# Nanobody variants against ribonuclease VapC

A tryptophan stands out in this site on ribonuclease VapC from Burkholderiales: it sits on a strand, while the rest of the site is built from helices and loops. The binder is a nanobody, numbered sequentially along its chain. All structures and outcomes here are computed rather than measured, and real binding may differ.

Target: MTLSMLDTNAASEALRGHPAFDARLQAVPPGQWCISAVTCSEIRYGVARRPEAVRLHRLVDEFLRIVPILPWDAKAAHRHGALRADLKARGTPIGDFDEMIAAHALALGAVVVTDNTRHFARVPGLVIENWLRPSGDH

Starting nanobody: EVQLVESGGGLVQPGGSLRLSCAASGFSISGLIMSWVRQAPGKGLEWIGRIQGVLGTKYNPSLKSLVTISRDNSKNTLYLQMNSLRAEDTATYYCARDSIDLDAFDYWGQGTTVTVSS

This is the structural model for those sequences.
């Protein structure tokens, strides 16, 4: 069974209740979707910037309690070192956090769910799905 | 244009049940955070609960046993089922669209009035 790892923007859209994510997540078997701890960190930063948004903090706490958050561990780090070296050598950089998420997905054999398909498509061996634009190409 | 129209209010005897509807137009309710809120005469607003795609439903703990929120995406309609109604449940009931980005409700209906006669 395939594990789906939402990137940070995809996870944020799921939290906002985007209909594309509502339909897709209901179709995915329990335990077959997740986020990286890297994504958790980015979402936590997003709410930390808005200390006055009490309801947002509560919703994010609830979301992060139910979403499987996978640790960025030594296996992810090993894949990341190799990926970063390869992307640098080929002159095809992606953002630092996207690199870490991609490496995490590679280490787990997970599919990355993202709308930023141009960046993630640069990662060799990574399977990508776009739930916001499902009508064909990434 | 975004519109929310509540209906289904009226006079109900104590212990009775009632289902309120909120018809949405100008946007799809599928997946979005939608809430029910009520205001008893002379009182402030009281949040009843919400429905959201991935998070499901959540209720005000004081009302949890009395209410159920659901939606029918094909009719673009939000529902509030209320059971075992009491006089203190007399209020105007509103549906509202919840905006995470604003940390506030960005659209409200006009409300529908429920009266529970003792």
């Amino acid at each position: 069974m395939t594990l789906s790892m939402l990137d940070t923007n995809a996870a944020s859209e799921a939290l906002r209740g985007h209909p594309a994510f509502d339909a897709r997540l209901q179709a995915v078997p329990p335990g077959q979707w997740c986020i990286s701890a890297v994504t958790c960190s980015e979402i936590r930063y997003g709410v930390a910037r808005r200390p006055e948004a009490v309801r947002l903090h509560r919703l994010v706490d609830e979301f992060l309690r139910i979403v499987p958050i996978l640790p960025w561990d030594a296996k992810a780090a090993h894949r990341h070192g190799a990926l970063r070296a390869d992307l640098k050598a080929r002159g095809t950089p992606i953002g630092d956090f996207d690199e870490m998420i991609a490496a995490h997905a590679l280490a787990l054999g997970a599919v990355v769910v993202t709308d930023n398909t141009r960046h993630f498509a640069r990662v060799p061996g990574l399977v990508i799905e776009n739930w916001l634009r499902p009508s064909g190409d990434h | 244009e975004v519109q929310l129209v509540e209906s289904g209010g009226g006079l109900v005897q104590p212990g009775g049940s009632l289902r309120l509807s909120c018809a949405a137009s100008g946007f799809s309710i599928s997946g979005l955070i939608m809430s029910w809120v009520r205001q008893a005469p002379g009182k402030g607003l009281e949040w009843i609960g919400r429905i959201q795609g991935v998070l499901g439903t959540k209720y005000n703990p004081s009302l949890k046993s009395l209410v159920t929120i659901s939606r029918d995406n094909s009719k673009n309609t939000l529902y509030l089922q209320m059971n075992s109604l009491r006089a203190e449940d007399t209020a105007t009931y509103y549906c509202a669209r919840d905006s995470i980005d604003l940390d506030a409700f960005d659209y409200w209906g006009q409300g529908t009035t429920v009266t529970v006669s003792s």

At the start, the binder's CDR2 meets that tryptophan, W33, along with target F63 and I66. CDR1 lies by target P19 and D22, and CDR3 pairs aspartates with target R16 and R55. Each round edits the template, meaning the best design so far.

## Round 1: G53->S

In CDR2, G53->S is predicted to strengthen binding greatly. The glycine only grazes target D22, whereas serine hydrogen-bonds to it, which probably outweighs the loss of binder R71's salt bridge to the same aspartate. Binder S28 also settles on target P19, and binder L55 trades target I66 for L15. The serine joins the template.

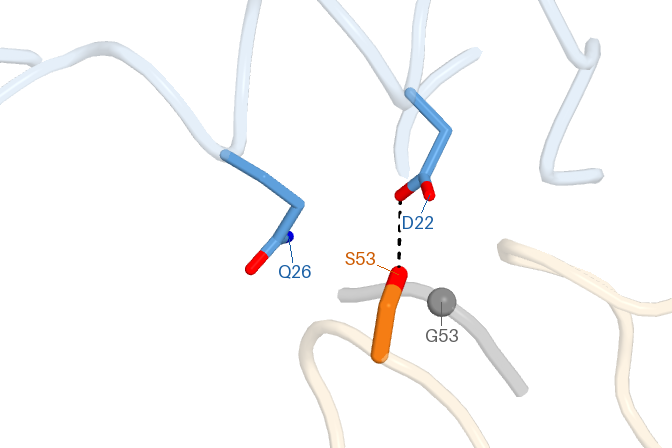
G53->S near target D22 and Q26, with the old side chain gray, the new one orange and target residues blue. Dashes in these pictures mark polar contacts in a single prediction; the text follows the consensus of the predictions, so the two can differ.

## Round 2: G31->P

Relative to the template, G31->P sharply weakens the modelled association. This CDR1 glycine hydrogen-bonds to target D22 through its backbone. Proline has no amide hydrogen and restricts the backbone, which may be why the variant finds no reliable pose.

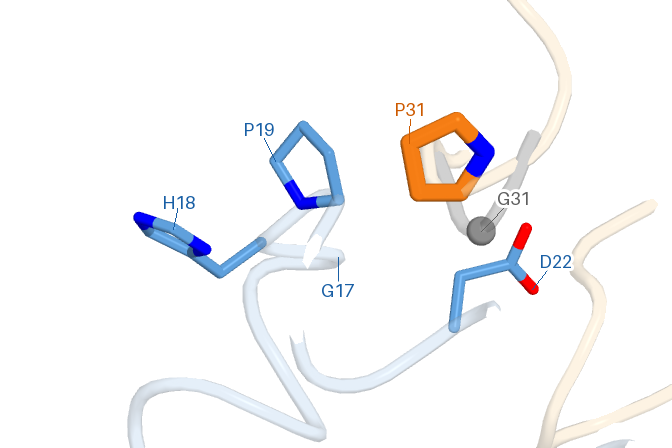
G31->P beside target G17, H18, P19 and D22.

## Round 3: L55->F/D98->R

The L55->F/D98->R mutant is expected to bind far less tightly than the template. Binder L55 rests on target L15, E62 and F63, and D98 in CDR3 pairs with target R55. Ring crowding or repulsion between arginines could be responsible, but the variant's placement is uncertain and neither edit is isolated.

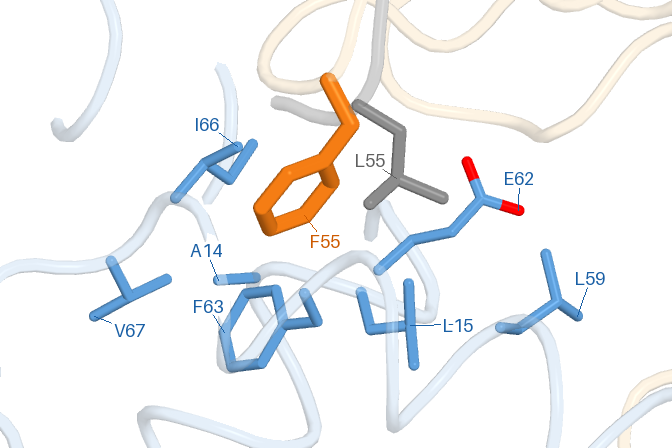
L55->F laid onto the template's pose, near target L15, E62, F63 and I66.

## Round 4: S30->Y/L32->Y

With S30->Y/L32->Y, the template remains much the better predicted binder. In CDR1, S30 hydrogen-bonds to target D22 and L32 lies against target G17. The tyrosines may be too bulky for so close an approach, though no dependable pose shows it.

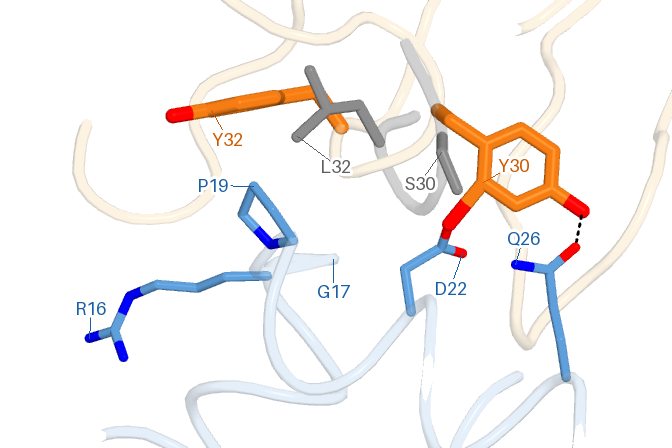
S30->Y/L32->Y near target G17, P19 and D22.

## Round 5: I33->L/D98->L

Across CDR1 and CDR3, I33->L/D98->L leaves predicted binding about as it is. Binder L33 keeps the contact with target L59, while L98 gives up the salt bridge to target R55 and only brushes it. New contacts from binder I100 and L102 to target R16 may compensate. Neither edit is kept.

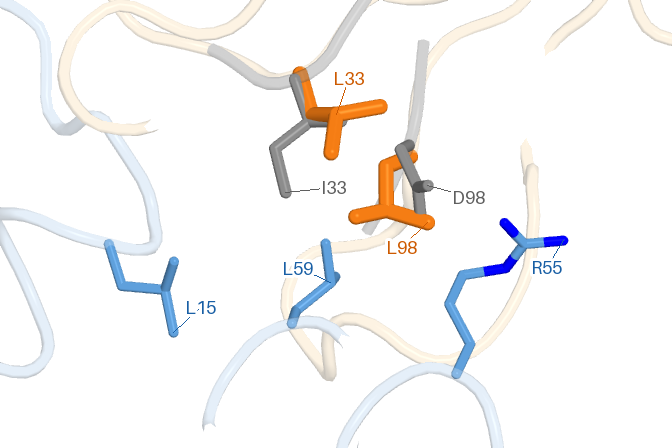
I33->L/D98->L with target L15, R55 and L59.

## Round 6: G31->N/F105->D

Compared with the template, G31->N/F105->D greatly weakens the computed association. Asparagine adds a side chain where the CDR1 backbone meets target D22, and aspartate replaces a CDR3 ring that hardly reaches target R55. With no trustworthy pose, either could be at fault.

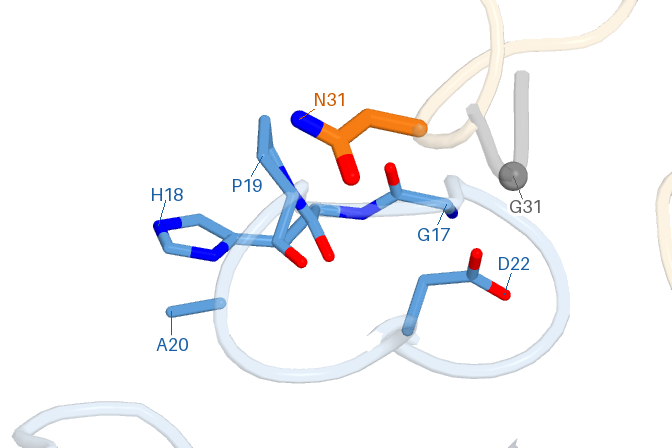
G31->N laid onto the template's pose, near target G17, P19 and D22.

## Round 7: V54->I/D101->A

The V54->I/D101->A mutant is predicted to bind much more weakly. Binder I54 touches target L25 in place of W33. In CDR3, A101 keeps the backbone hydrogen bond to target R50 but loses the salt bridge to target R16. Both changes could contribute.

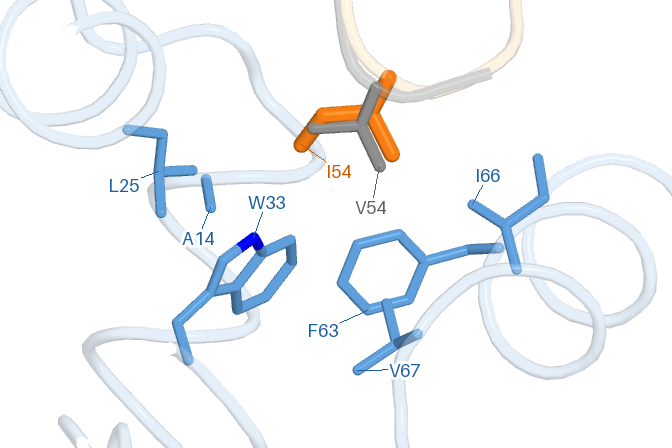
V54->I among target A14, L25, W33 and F63.

## Round 8: G31->S/D101->P

Against G31->S/D101->P, the template is expected to stay far ahead. Serine replaces the glycine whose backbone bonds to target D22, and proline removes the charge facing target R16. The variant cannot be placed with confidence, so the cause stays open.

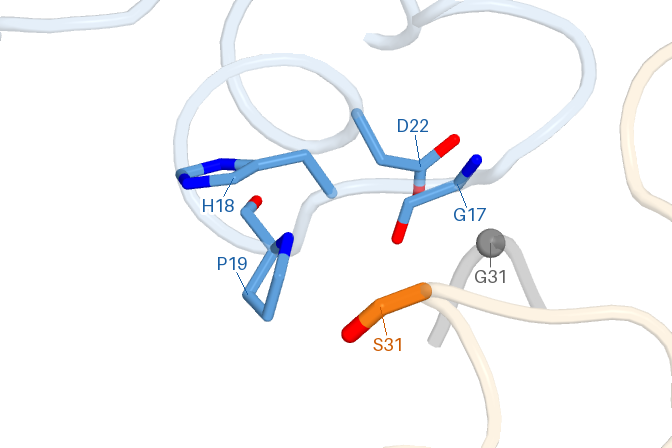
G31->S laid onto the template's pose, beside target G17, P19 and D22.

## Round 9: S53->T/I100->W

In CDR2 and CDR3, S53->T/I100->W weakens predicted binding. Threonine keeps the hydrogen bond to target D22, and tryptophan extends the packing from target L15 and R16 to L56 and L59. However, binder D103 loses its hold on target A53 and the L56 backbone, so the added bulk may unsettle CDR3. The threonine's share is unknown.

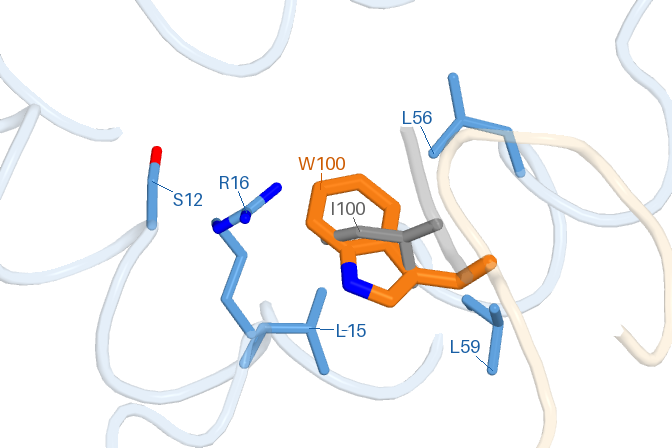
I100->W against target L15, R16, L56 and L59.

## Round 10: S28->D/D101->S

Relative to the template, S28->D/D101->S severely weakens the modelled association. Aspartate puts a charge where binder S28 rests on target P19, and serine cannot replace the salt bridge to target R16. No convincing pose emerges. Repeated losses with D101 replaced suggest that its charge matters, though each involves another edit.

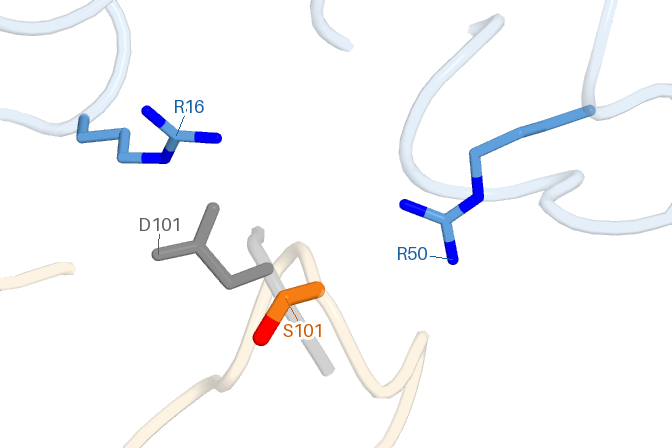
D101->S with target R16 and R50.

## Round 11: V54->F

The V54->F mutant is expected to hold the target far less tightly. The ring keeps target W33 and F63 and reaches I66 and V67, but leaves A14. Binder L55 also comes off target L15, and binder S28 off target P19, suggesting that the nanobody shifts to make room.

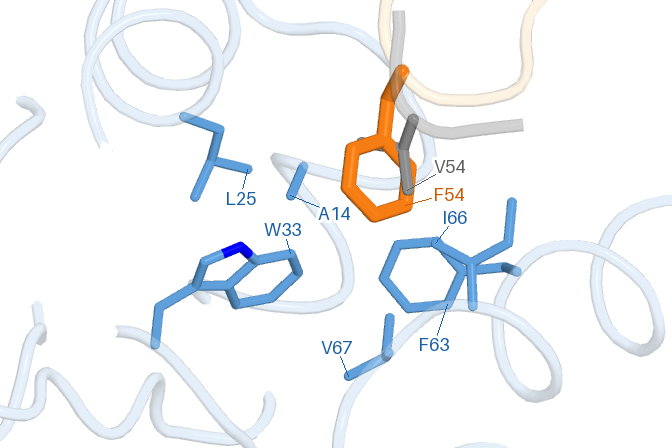
V54->F among target A14, W33, F63, I66 and V67.

## Round 12: S30->G/I33->L

With S30->G/I33->L, the template is predicted to be outperformed. Glycine gives up the serine's hydrogen bond to target D22, but neighbouring binder G31 gains a main-chain hydrogen bond to the backbone of target G17. Binder L33 sits on target L59, as isoleucine does. A more pliable CDR1 may fit more closely, although neither edit is tested alone. Both are carried forward.

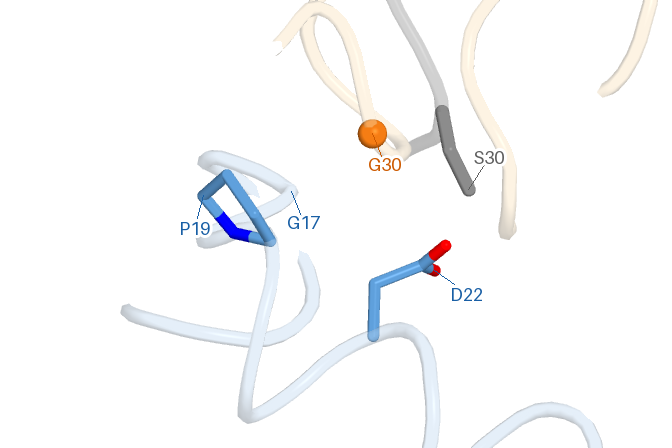
S30->G near target G17, P19 and D22.

## Round 13: V54->P

In CDR2, V54->P is predicted to weaken binding greatly. Proline keeps target F63 but exchanges A14 for I66, and binder Q52 loses its hydrogen bond to the target's A14 backbone. Taken with the isoleucine and phenylalanine variants, this suggests that shape matters here as well as hydrophobicity.

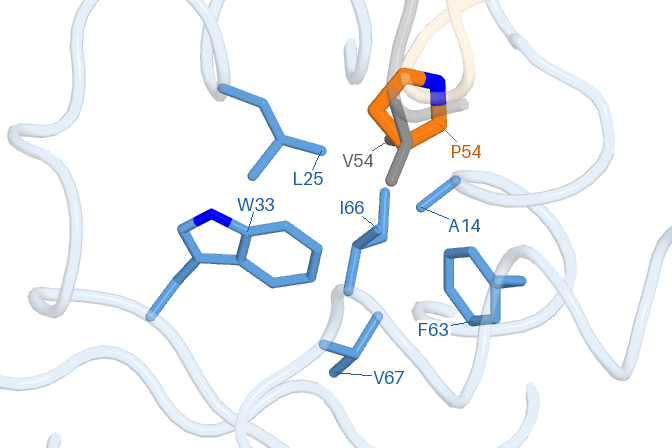
V54->P among target A14, W33, F63 and I66.

## Round 14: D98->F

Compared with the template, D98->F strengthens the computed association. The salt bridge to target R55 gives way to ring packing on target R55 and L59. Binder D103 also loses its salt bridge to that arginine, while binder I100 gains contact with target R16 and L56. Arginine offers a flat face and an aliphatic stem, which phenylalanine probably covers better than the leucine of round 5. F98 enters the template.

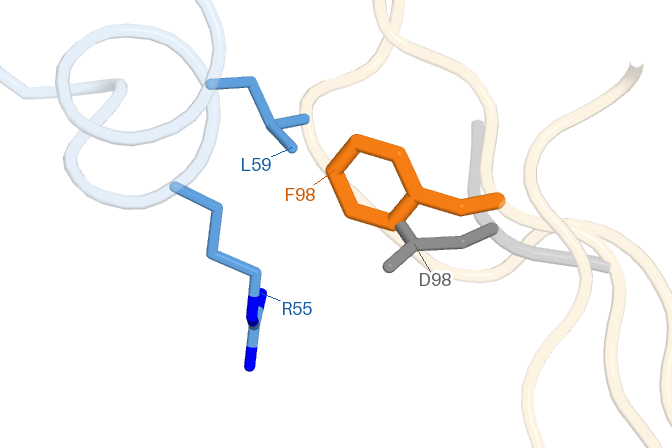
D98->F beside target R55 and L59.

## Round 15: Q52->H

The Q52->H mutant is expected to bind less tightly than the template. This CDR2 glutamine hydrogen-bonds to the backbone of target A14 and L15, whereas histidine holds only L15. Binder S53 also loses its hydrogen bond to target D22. The rigid ring probably cannot match the amide's reach.

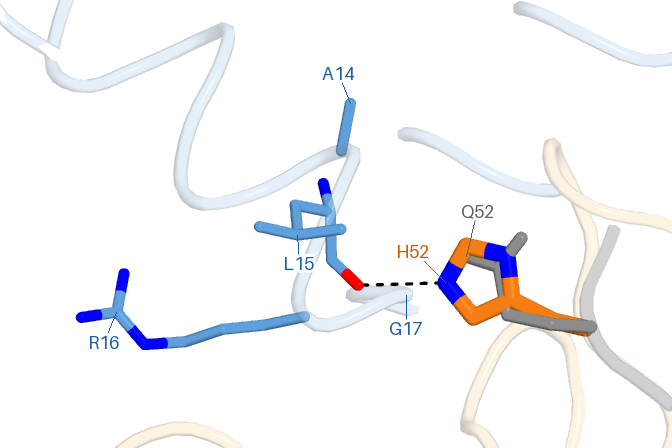
Q52->H along target A14, L15, R16 and G17.

## Round 16: L102->D

With L102->D, the template is roughly matched in predicted binding. Either side chain merely skims target R50, so this CDR3 position seems to contribute little. The template keeps its leucine.

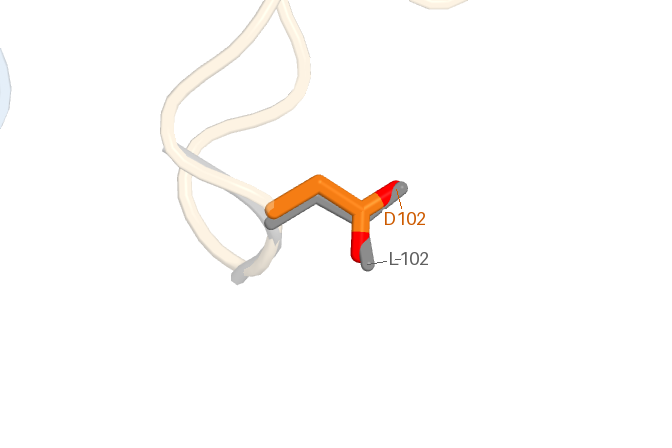
L102->D, with no target residue close enough to be drawn.

## Round 17: L32->Y

In CDR1, L32->Y greatly weakens predicted binding. Leucine nestles against target G17, with a hydrogen bond joining their backbones. Tyrosine makes only glancing contact with target R16 and G17, and binder S53 loses its hydrogen bond to target D22. The ring probably disturbs how the loop is seated.

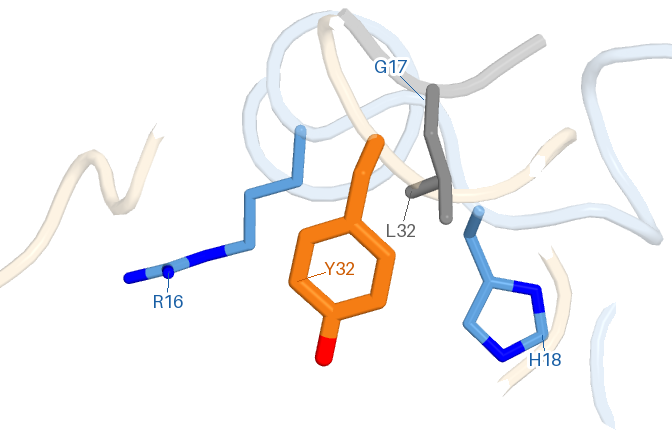
L32->Y near target R16, G17 and H18.

## Round 18: I29->T/L32->T

Relative to the template, I29->T/L32->T sharply weakens the modelled association. Binder position 29 loses its faint contact with target G17, and positions 31 and 32 lose their backbone hydrogen bonds to it. The aliphatic side chains may brace CDR1, though their separate roles are unresolved.

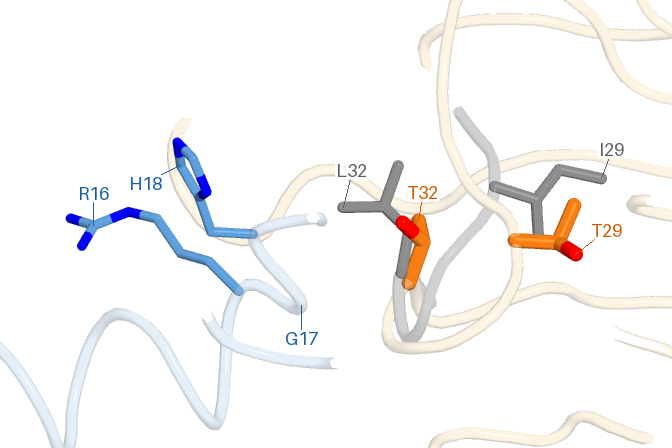
I29->T/L32->T near target R16, G17 and H18.

## The design with S30->G/I33->L/G53->S/D98->F

The best design overall is the round 14 template, which is predicted to bind far better than the start.

Final nanobody: EVQLVESGGGLVQPGGSLRLSCAASGFSIGGLLMSWVRQAPGKGLEWIGRIQSVLGTKYNPSLKSLVTISRDNSKNTLYLQMNSLRAEDTATYYCARFSIDLDAFDYWGQGTTVTVSS

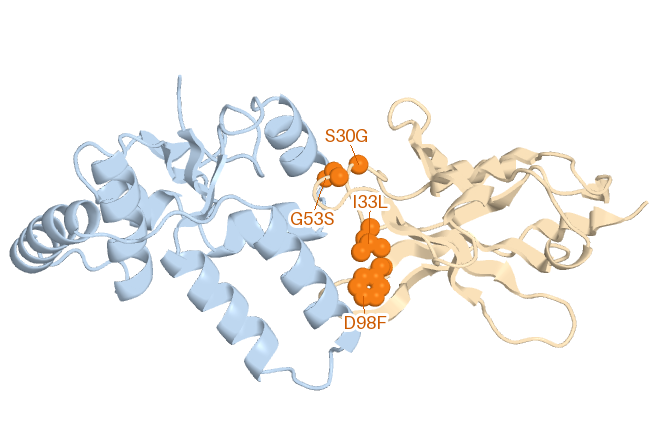
The final complex, with the target pale blue, the binder pale orange and side chains that differ from the start as orange spheres.

## What this target wants

Around target G17, P19 and D22, the predictions favor a CDR1 that binds through its backbone, with glycine at binder position 31 and leucine at 32, flanked by the G30 and L33 pair. In CDR2 they favor a small hydroxyl at 53 for target D22, glutamine at 52 for the backbone of target A14 and L15, and a compact valine at 54 against target W33 and F63. Binder L55 extends that packing, while binder R50 and K58 pair with target E62.

In CDR3, the favored arrangement is an aromatic ring at 98 over target R55 and L59, isoleucine at 100 against target L15 and L56, aspartate at 101 facing target R16, and aspartate at 103 holding the backbone of target V54 to L56.

On the binder, single edits argue against proline at 31 or 54, tyrosine at 32, phenylalanine at 54 and histidine at 52. Paired edits suggest, less firmly, avoiding other side chains at 31, a positive charge at 98 and loss of the acid at 101.